A leucine on a strand of the target, a putative ATP-dependent zinc protease domain-containing protein from Oceanococcus atlanticus, forms the hydrophobic centre of a site ringed by charges. A 69-residue minibinder pairs its own strand with that one and gathers nonpolar side chains around the leucine.

Target sequence: MTAGFFTLVLLLTSSASWADDAVETNRTVAGWVERIKLAPWGDTVKAKLDTGAKTSSINALNIERFERDGDDWVRFTLSYETAKDVRKEHTLERPVVRNILIKEHDRENDRRAVVELSFCFAGQIHSTQFSLVDRSKFIYPVLLGRRFLKSATLIDPSATFITEASCKTSDIKDAGQ

Starting binder: QEESEQERAIRQFLQELYNAYKKNGPKALKDFDFELDLEDFEEILSSVSGFSEEEKEELKEIYLEAKRQ

In silico complex, binder last:
């Protein structure tokens, strides 16, 4: 009587569900272009989610630096077309939070003032730093850069306009002051 | 001299950075950022007016310090 050897193949593909080791993300999935609402006015504008940029930028005209109470300030006019093809302009004064010396792909080296602005993106109010630059020739008045994107969203490069700027009007108004 | 608006803005940035760093040391760097690499910065230094060669060397060291932070 020969005892049969059980050659147990240790290749049991017991479903090592390494999916249990997957990192969950709490970031919203967004397309590479989305609609946002600018605070405090609630104007809907197109924003490019631009992983090639570190700091966000927004179209601004008449950019004038000045000093107020020993601090650096900037006066500027935001200029854009809304989703209904209405031209909007808003003149603001904001503290300069930093200055950037920057080179962008199709532009010469530039000095830009940076300010903090608030907006509704994907149902949440956000505030981030925006460099001020004349982007009048570009379709997208807003570029959202990695400084904002890294904590806010994952980008689907095949999609556009898959989020909704569904913040309450009062919250948008309050975020702009 | 007839420098462009852009050239003037860059010179003013460098002057403000230099003055702030000389006054306050590394803490001044919180108000300035660089979104360009060293090669681009050296090119700017090579063409900018209003700085001695010693000041340009100091500006390069300030840039390198800012990138380390």
């Amino acid at each position: 009587m020969t005892a049969g050897f059980f050659t147990l193949v240790l290749l049991l593909t017991s479903s090592a569900s390494w999916a249990d080791d997957a990192v969950e993300t709490n970031r919203t999935v967004a397309g590479w272009v989305e609609r946002i609402k600018l605070a405090p006015w609630g104007d809907t504008v197109k924003a490019k989610l631009d992983t090639g940029a570190k700091t966000s930028s927004i179209n601004a005209l008449n950019i004038e630096r000045f000093e107020r109470d020993g601090d650096d300030w900037v006066r500027f006019t935001l200029s854009y077309e809304t989703a209904k093809d209405v031209r909007k302009e808003h003149t603001l004064e904001r503290p300069v939070v930093r200055n950037i010396l920057i080179k962008e792909h199709d532009r010469e080296n530039d000095r830009r003032a940076v300010v903090e602005l608030s907006f509704c993106f994907a149902g949440q109010i956000h505030s981030t730093q925006f460099s001020l630059v004349d982007r009048s020739k570009f379709i997208y008045p807003v570029l959202l850069g990695r400084r904002f994107l890294k904590s806010a969203t994952l980008i689907d490069p095949s999609a556009t306009f898959i989020t909704e700027a569904s913040c309450k009007t009062s919250d948008i108004k309050d975020a702009g002051q | 001299q007839e420098e462009s608006e852009q050239e003037r803005a860059i010179r003013q940035f460098l002057q403000e950075l230099y003055n702030a760093y000389k006054k306050n040391g590394p803490k001044a760097l919180k108000d300035f950022d660089f979104e360009l690499d060293l090669e681009d910065f050296e090119e700017i230094l090579s063409s900018v007016s209003g700085f001695s060669e010693e000041e340009k060397e100091e500006l390069k060291e300030i840039y390198l310090e800012a990138k380390r932070q």

All structures and binding changes here are computer predictions, not laboratory measurements. Each mutant is compared with the reference, the best design so far.

## Positions 13 and 33

Binder F13, in the first helix, rests against target N99, I100, L101 and R111, while D33, in the binder's strand, forms salt bridges with target K54, R98 and R147. What do F13→D and D33→Y do?

Computed binding drops sharply, and the binder cannot be placed reliably. Putting charge into a hydrophobic contact and removing it from a basic patch could both be costly.

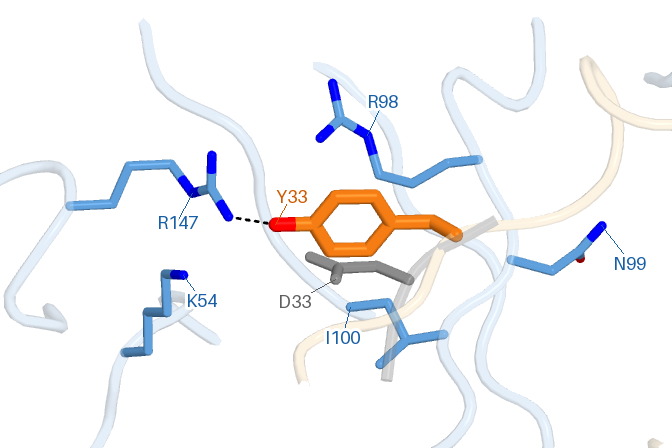
D33→Y near target K54, R98 and R147, with the old side chain gray, the new one orange and target residues blue. Here and below, any dashes link polar atoms that lie close in one sampled model; a bond that most other predictions lack is treated as absent in the text.

## Positions 6 and 35

Binder Q6 touches target E108 and hydrogen-bonds to N109's backbone. Binder strand residue E35 lies against target K54, I100 and I102 and hydrogen-bonds to T55. How do Q6→T and E35→R fare?

They are predicted to weaken binding greatly. No dependable complex emerges, but arginine may be repelled by target K54.

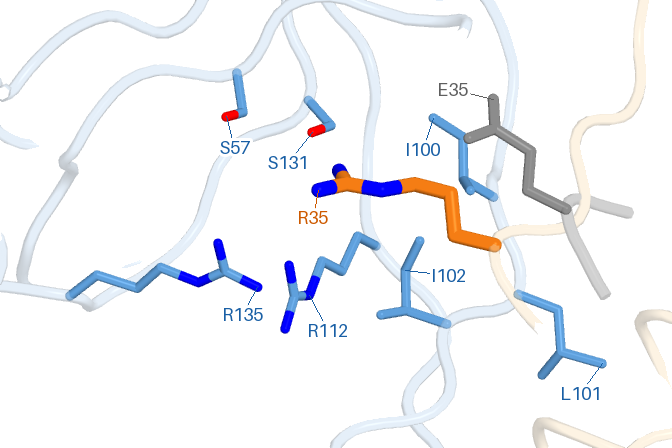
E35→R with target I100, L101 and I102.

## Positions 10 and 35

Binder I10 meets target L101 and N109, and binder E35 reaches target T55. What if both shrink, through I10→T and E35→D?

Computed binding goes down, leaving the new contacts uncertain. Since the charge is preserved, lost reach or lost hydrophobic surface is the likelier cause.

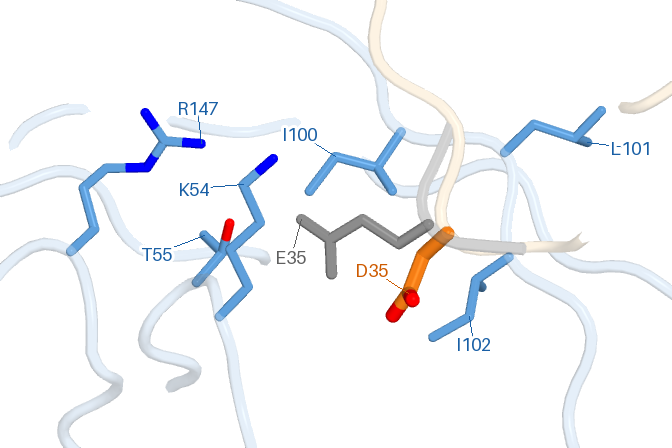
E35→D beside target K54, T55 and I102.

## Positions 6 and 9

In the binder's first helix, Q6 contacts target E108 and N109, and A9 touches target R111. Do Q6→K and A9→Q make a difference?

Predicted binding is about the same, so neither swap is kept. Binder Q9 hydrogen-bonds to target R111 and binder K30 gains a backbone hydrogen bond to target R98, while the new lysine only grazes target E108, N109 and D110. Gains and losses may cancel.

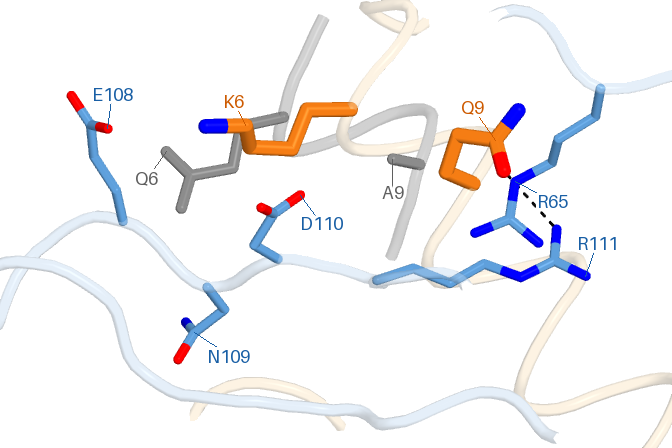
Q6→K and A9→Q near target E108, N109, D110 and R111.

## Positions 16 and 44

Binder E16 forms a salt bridge with target R111, and I44, in the binder's third helix, leans on target L101 and N109. What follows from E16→Q and I44→A?

The pair is predicted to be very harmful, with no trustworthy arrangement of the chains. The missing charge, the smaller hydrophobic side chain or both could be responsible.

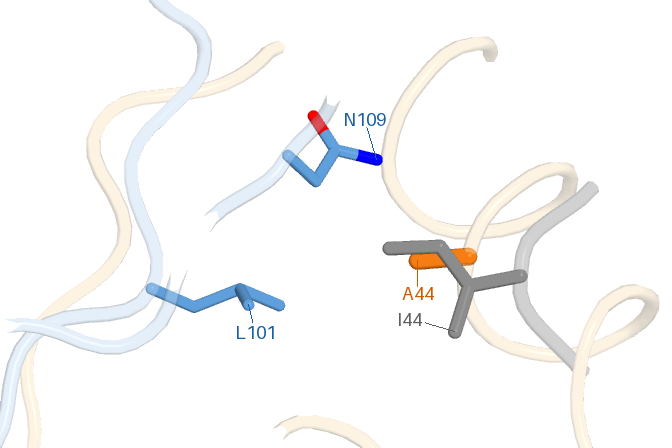
I44→A beside target L101 and N109.

## Positions 6 and 41

Binder Q6 sits by target E108, and binder F41 presses on target L101 from the third helix. How does Q6→K do alongside F41→W?

This mutant is predicted to weaken binding, and its placement is unclear. Because Q6→K appeared in a harmless mutant, suspicion falls on the bulky tryptophan, though that swap is not tested alone.

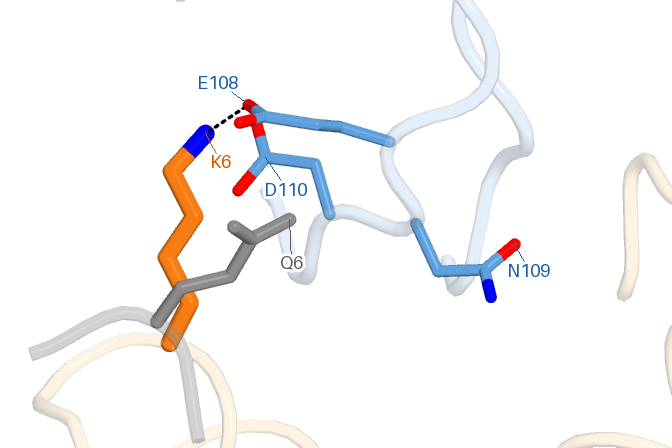
Q6→K near target E108, N109 and D110.

## Positions 16 and 36

Binder E16 pairs with target R111, and L36, in the loop after the binder's strand, covers target L101 and I102. What happens with E16→R and L36→P?

Computed binding falls steeply, without a credible complex. Arginine would face a like charge, and proline may distort the backbone beside the paired strands.

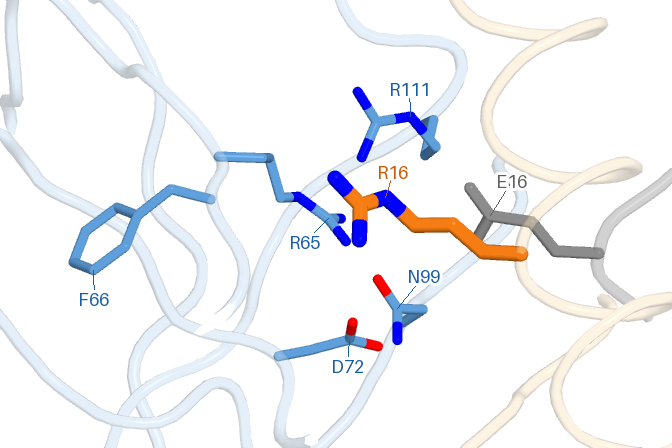
E16→R near target R65, D72 and R111.

## Positions 34 and 36

Binder F34 and L36 both contact target L101, and the latter also touches target I102. How does the site respond to F34→I and L36→E?

A large loss of binding is predicted. The new contacts are unresolved, but a smaller side chain and a charged one plausibly cover this nonpolar patch poorly.

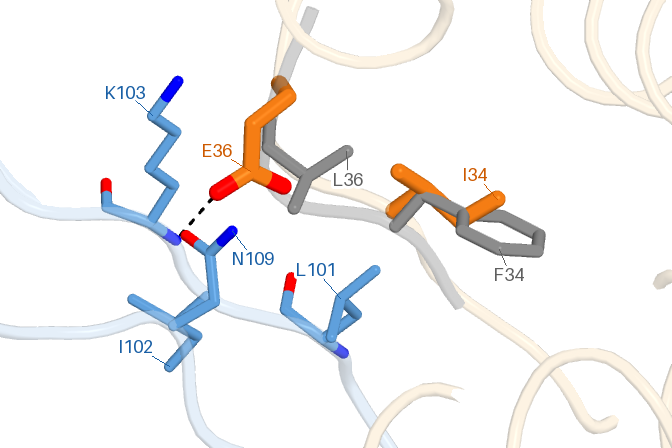
F34→I and L36→E around target L101 and I102.

## Positions 16 and 35

Binder E16 faces target R111, while binder E35 lies among target K54, T55, I100 and I102. Where do E16→K and E35→A lead?

Computed binding goes far down, and no convincing fit remains. Reversing one charge and deleting another probably suits these basic neighbours badly. The starting design is still the reference.

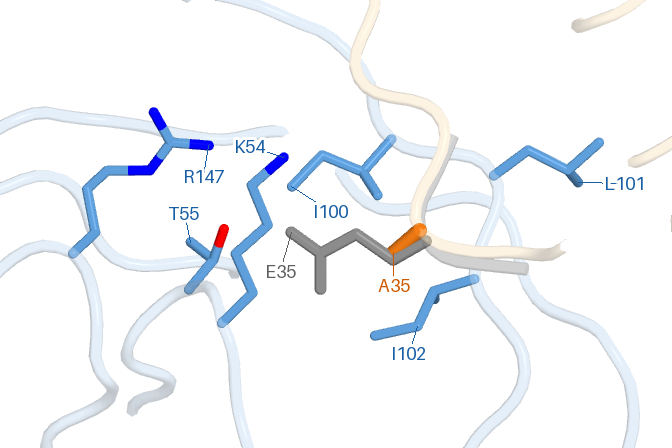
E35→A, overlaid on the earlier design's position, near target K54, T55 and I102.

## Positions 9 and 31

Binder A9 touches target R111, and D31, in the binder's second helix, bonds backbone to backbone with target N99. What comes of A9→Q with D31→A?

The swaps are predicted to strengthen binding, and this mutant becomes the reference. Binder Q9 hydrogen-bonds to target R111 and binder A31 keeps the backbone bond, although binder I10 slips off target L101. That backbone bond needs no aspartate, so the acid may be dispensable, but neither swap earns sole credit.

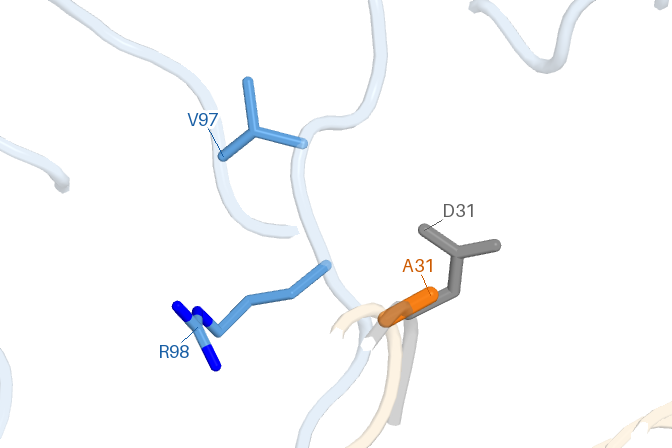
D31→A beside target V97 and R98.

## Positions 40 and 41

In the binder's third helix, D40 makes a salt bridge with target K103, and F41 meets target L101. What is the effect of D40→L and F41→Y?

They are predicted to be harmful. Both new side chains touch the same partners, but the salt bridge disappears, binder L36 loses target I102, and binder I44 loses target L101. The lost charge pair and a looser hydrophobic cluster may both contribute.

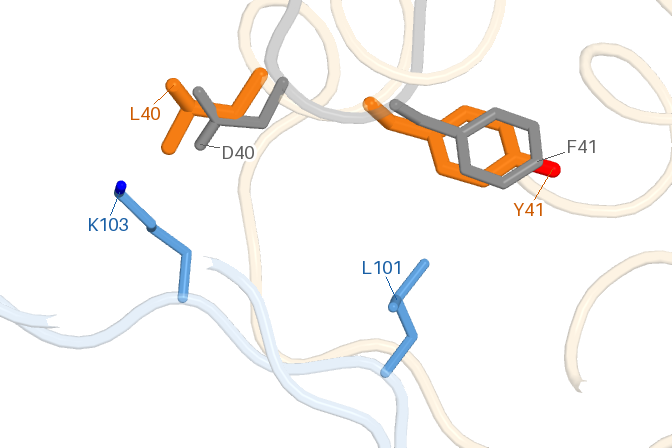
D40→L and F41→Y with target K103 and L101.

## Positions 16 and 33

Binder E16 pairs with target R111, and binder D33 with target K54 and R147. How do E16→K and D33→F turn out?

Computed binding plunges, and the binder has no reliable position. Each swap removes an acid from a positive neighbourhood, which likely explains the loss.

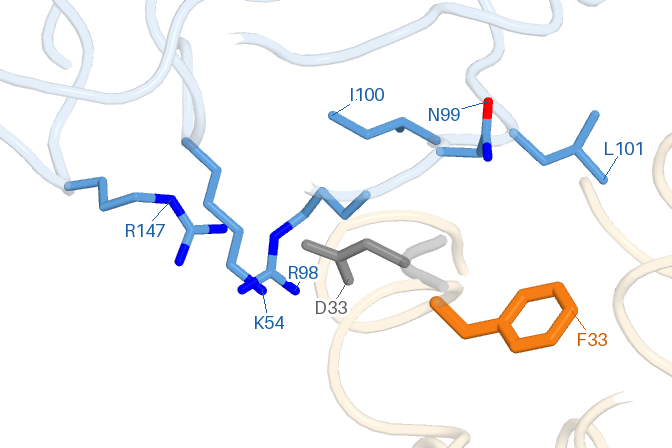
D33→F, overlaid on the earlier design's position, near target K54, R98 and R147.

## Positions 6 and 33

Binder Q6 now hydrogen-bonds to target E108 and N109, while binder D33 bridges target K54 and R147 and touches R98. What about Q6→K with D33→E?

Computed binding goes up, and both swaps enter the reference. Binder K6 forms a salt bridge with target D110. Binder E33 pairs with target R98 and R147, lies against K54 and I100, and takes over the hydrogen bond to T55 from binder E35. Binder I10 also regains target L101. The longer acid may fit better, though the lysine could share the credit.

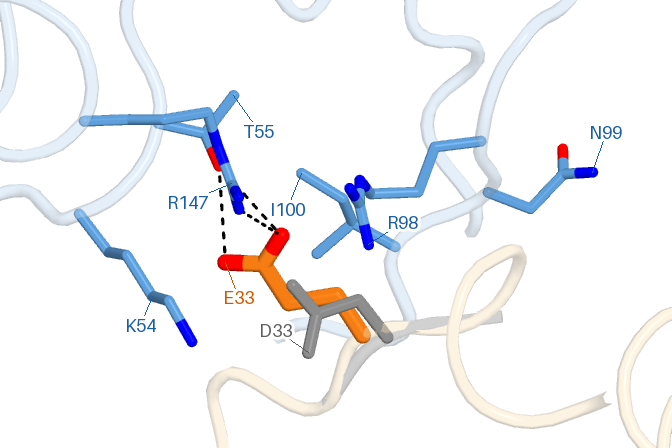
D33→E among target K54, T55, R98, I100 and R147.

## Positions 13 and 31

Binder F13 spans target N99, I100, L101 and R111, and binder A31 holds the backbone of target N99. Does anything change with F13→L and A31→N?

The mutant is predicted to be harmless but no better, so the reference stands. Leucine still touches target L101 and R111, and asparagine keeps the backbone bond. Binder K6 loses its salt bridge, and binder Q9 and Q12 lose hydrogen bonds to target R111, though Q9 gains one involving the backbone. A smaller nonpolar residue apparently suffices at position 13.

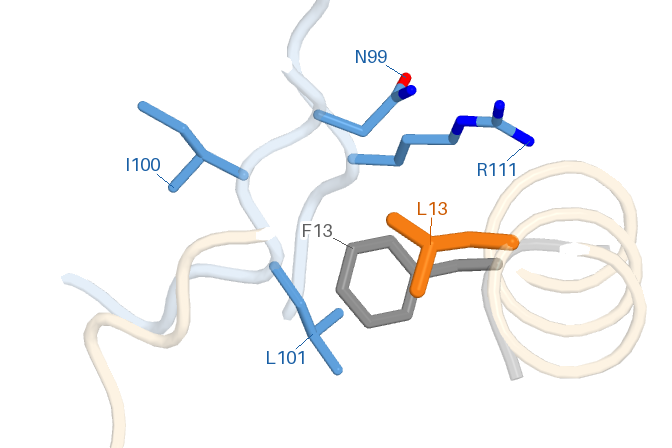
F13→L beside target N99, I100, L101 and R111.

## Positions 10 and 16

Binder I10 contacts target L101 and N109. Binder E16 pairs with target R111 but also lies near the like-charged target D72. What results from I10→V and E16→D?

Together they are predicted to be helpful, and both are carried forward. Valine keeps the old contacts and adds target D110, while aspartate holds target R111 without crowding D72. Binder K6 gains salt bridges with target E104 and E108, although binder Q12 loses its hydrogen bond to target R111. Less repulsion and a better-seated helix may both matter.

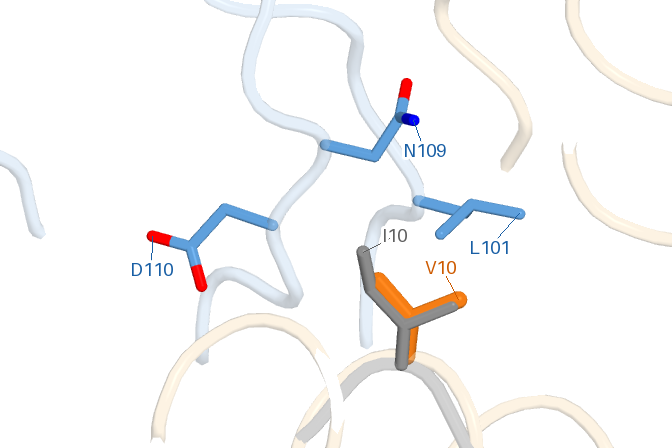
I10→V near target L101, N109 and D110.

## Positions 33 and 34

Binder E33 engages target T55, R98, I100 and R147, and binder F34 rests on target L101. How does the strand take E33→R and F34→W?

These swaps are predicted to weaken binding severely and are dropped. No clear complex forms in the prediction, but arginine probably repels the basic patch, and tryptophan may be too large.

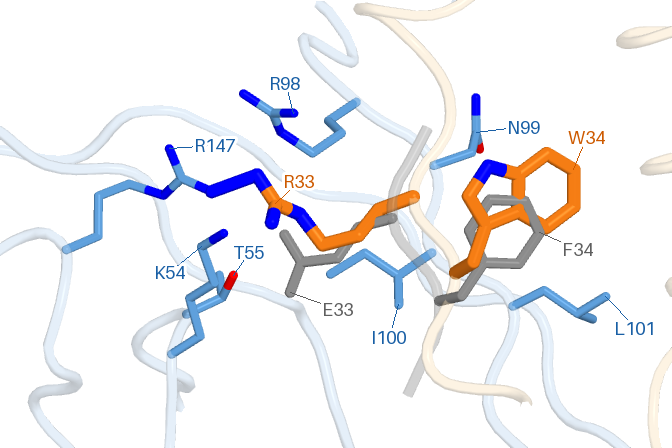
E33→R and F34→W near target K54, R98, L101 and R147.

## What the target wants

The best design carries Q6→K, A9→Q, I10→V, E16→D, D31→A and D33→E, and is predicted to bind far better than the start.

Final binder: QEESEKERQVRQFLQDLYNAYKKNGPKALKAFEFELDLEDFEEILSSVSGFSEEEKEELKEIYLEAKRQ

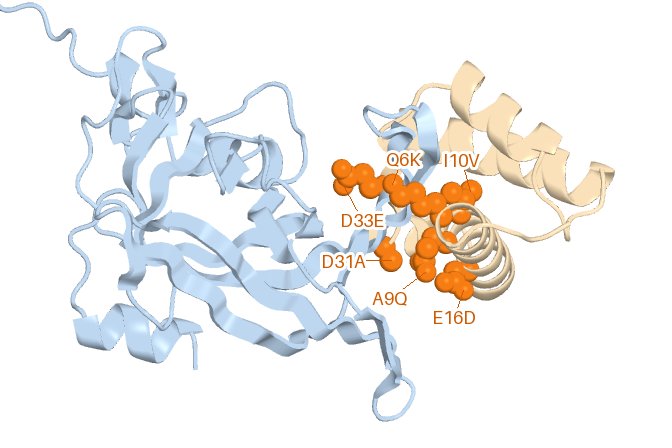
The final complex, with the target pale blue, the binder pale orange and side chains that differ from the start as orange spheres.

The predictions favor a binder whose backbone, at positions 31, 33 and 35, pairs with target N99 and L101. Nonpolar side chains at binder positions 10, 13, 34, 36, 41 and 44 then enclose target L101.

Around that core, they favor complementary charges: binder E33 by target R147, binder D16 by target R111, binder D40 by target K103, and binder K6 by target E104 and E108. Binder Q9 adds a hydrogen bond to target R111, and no mutant replacing binder E35 holds up.

Mutants fare poorly in the predictions when they remove or reverse the acids at binder positions 16, 33, 35 or 40, or put polar groups, proline or tryptophan into the hydrophobic cluster. Since every mutant pairs two swaps, these preferences for single positions remain inferences.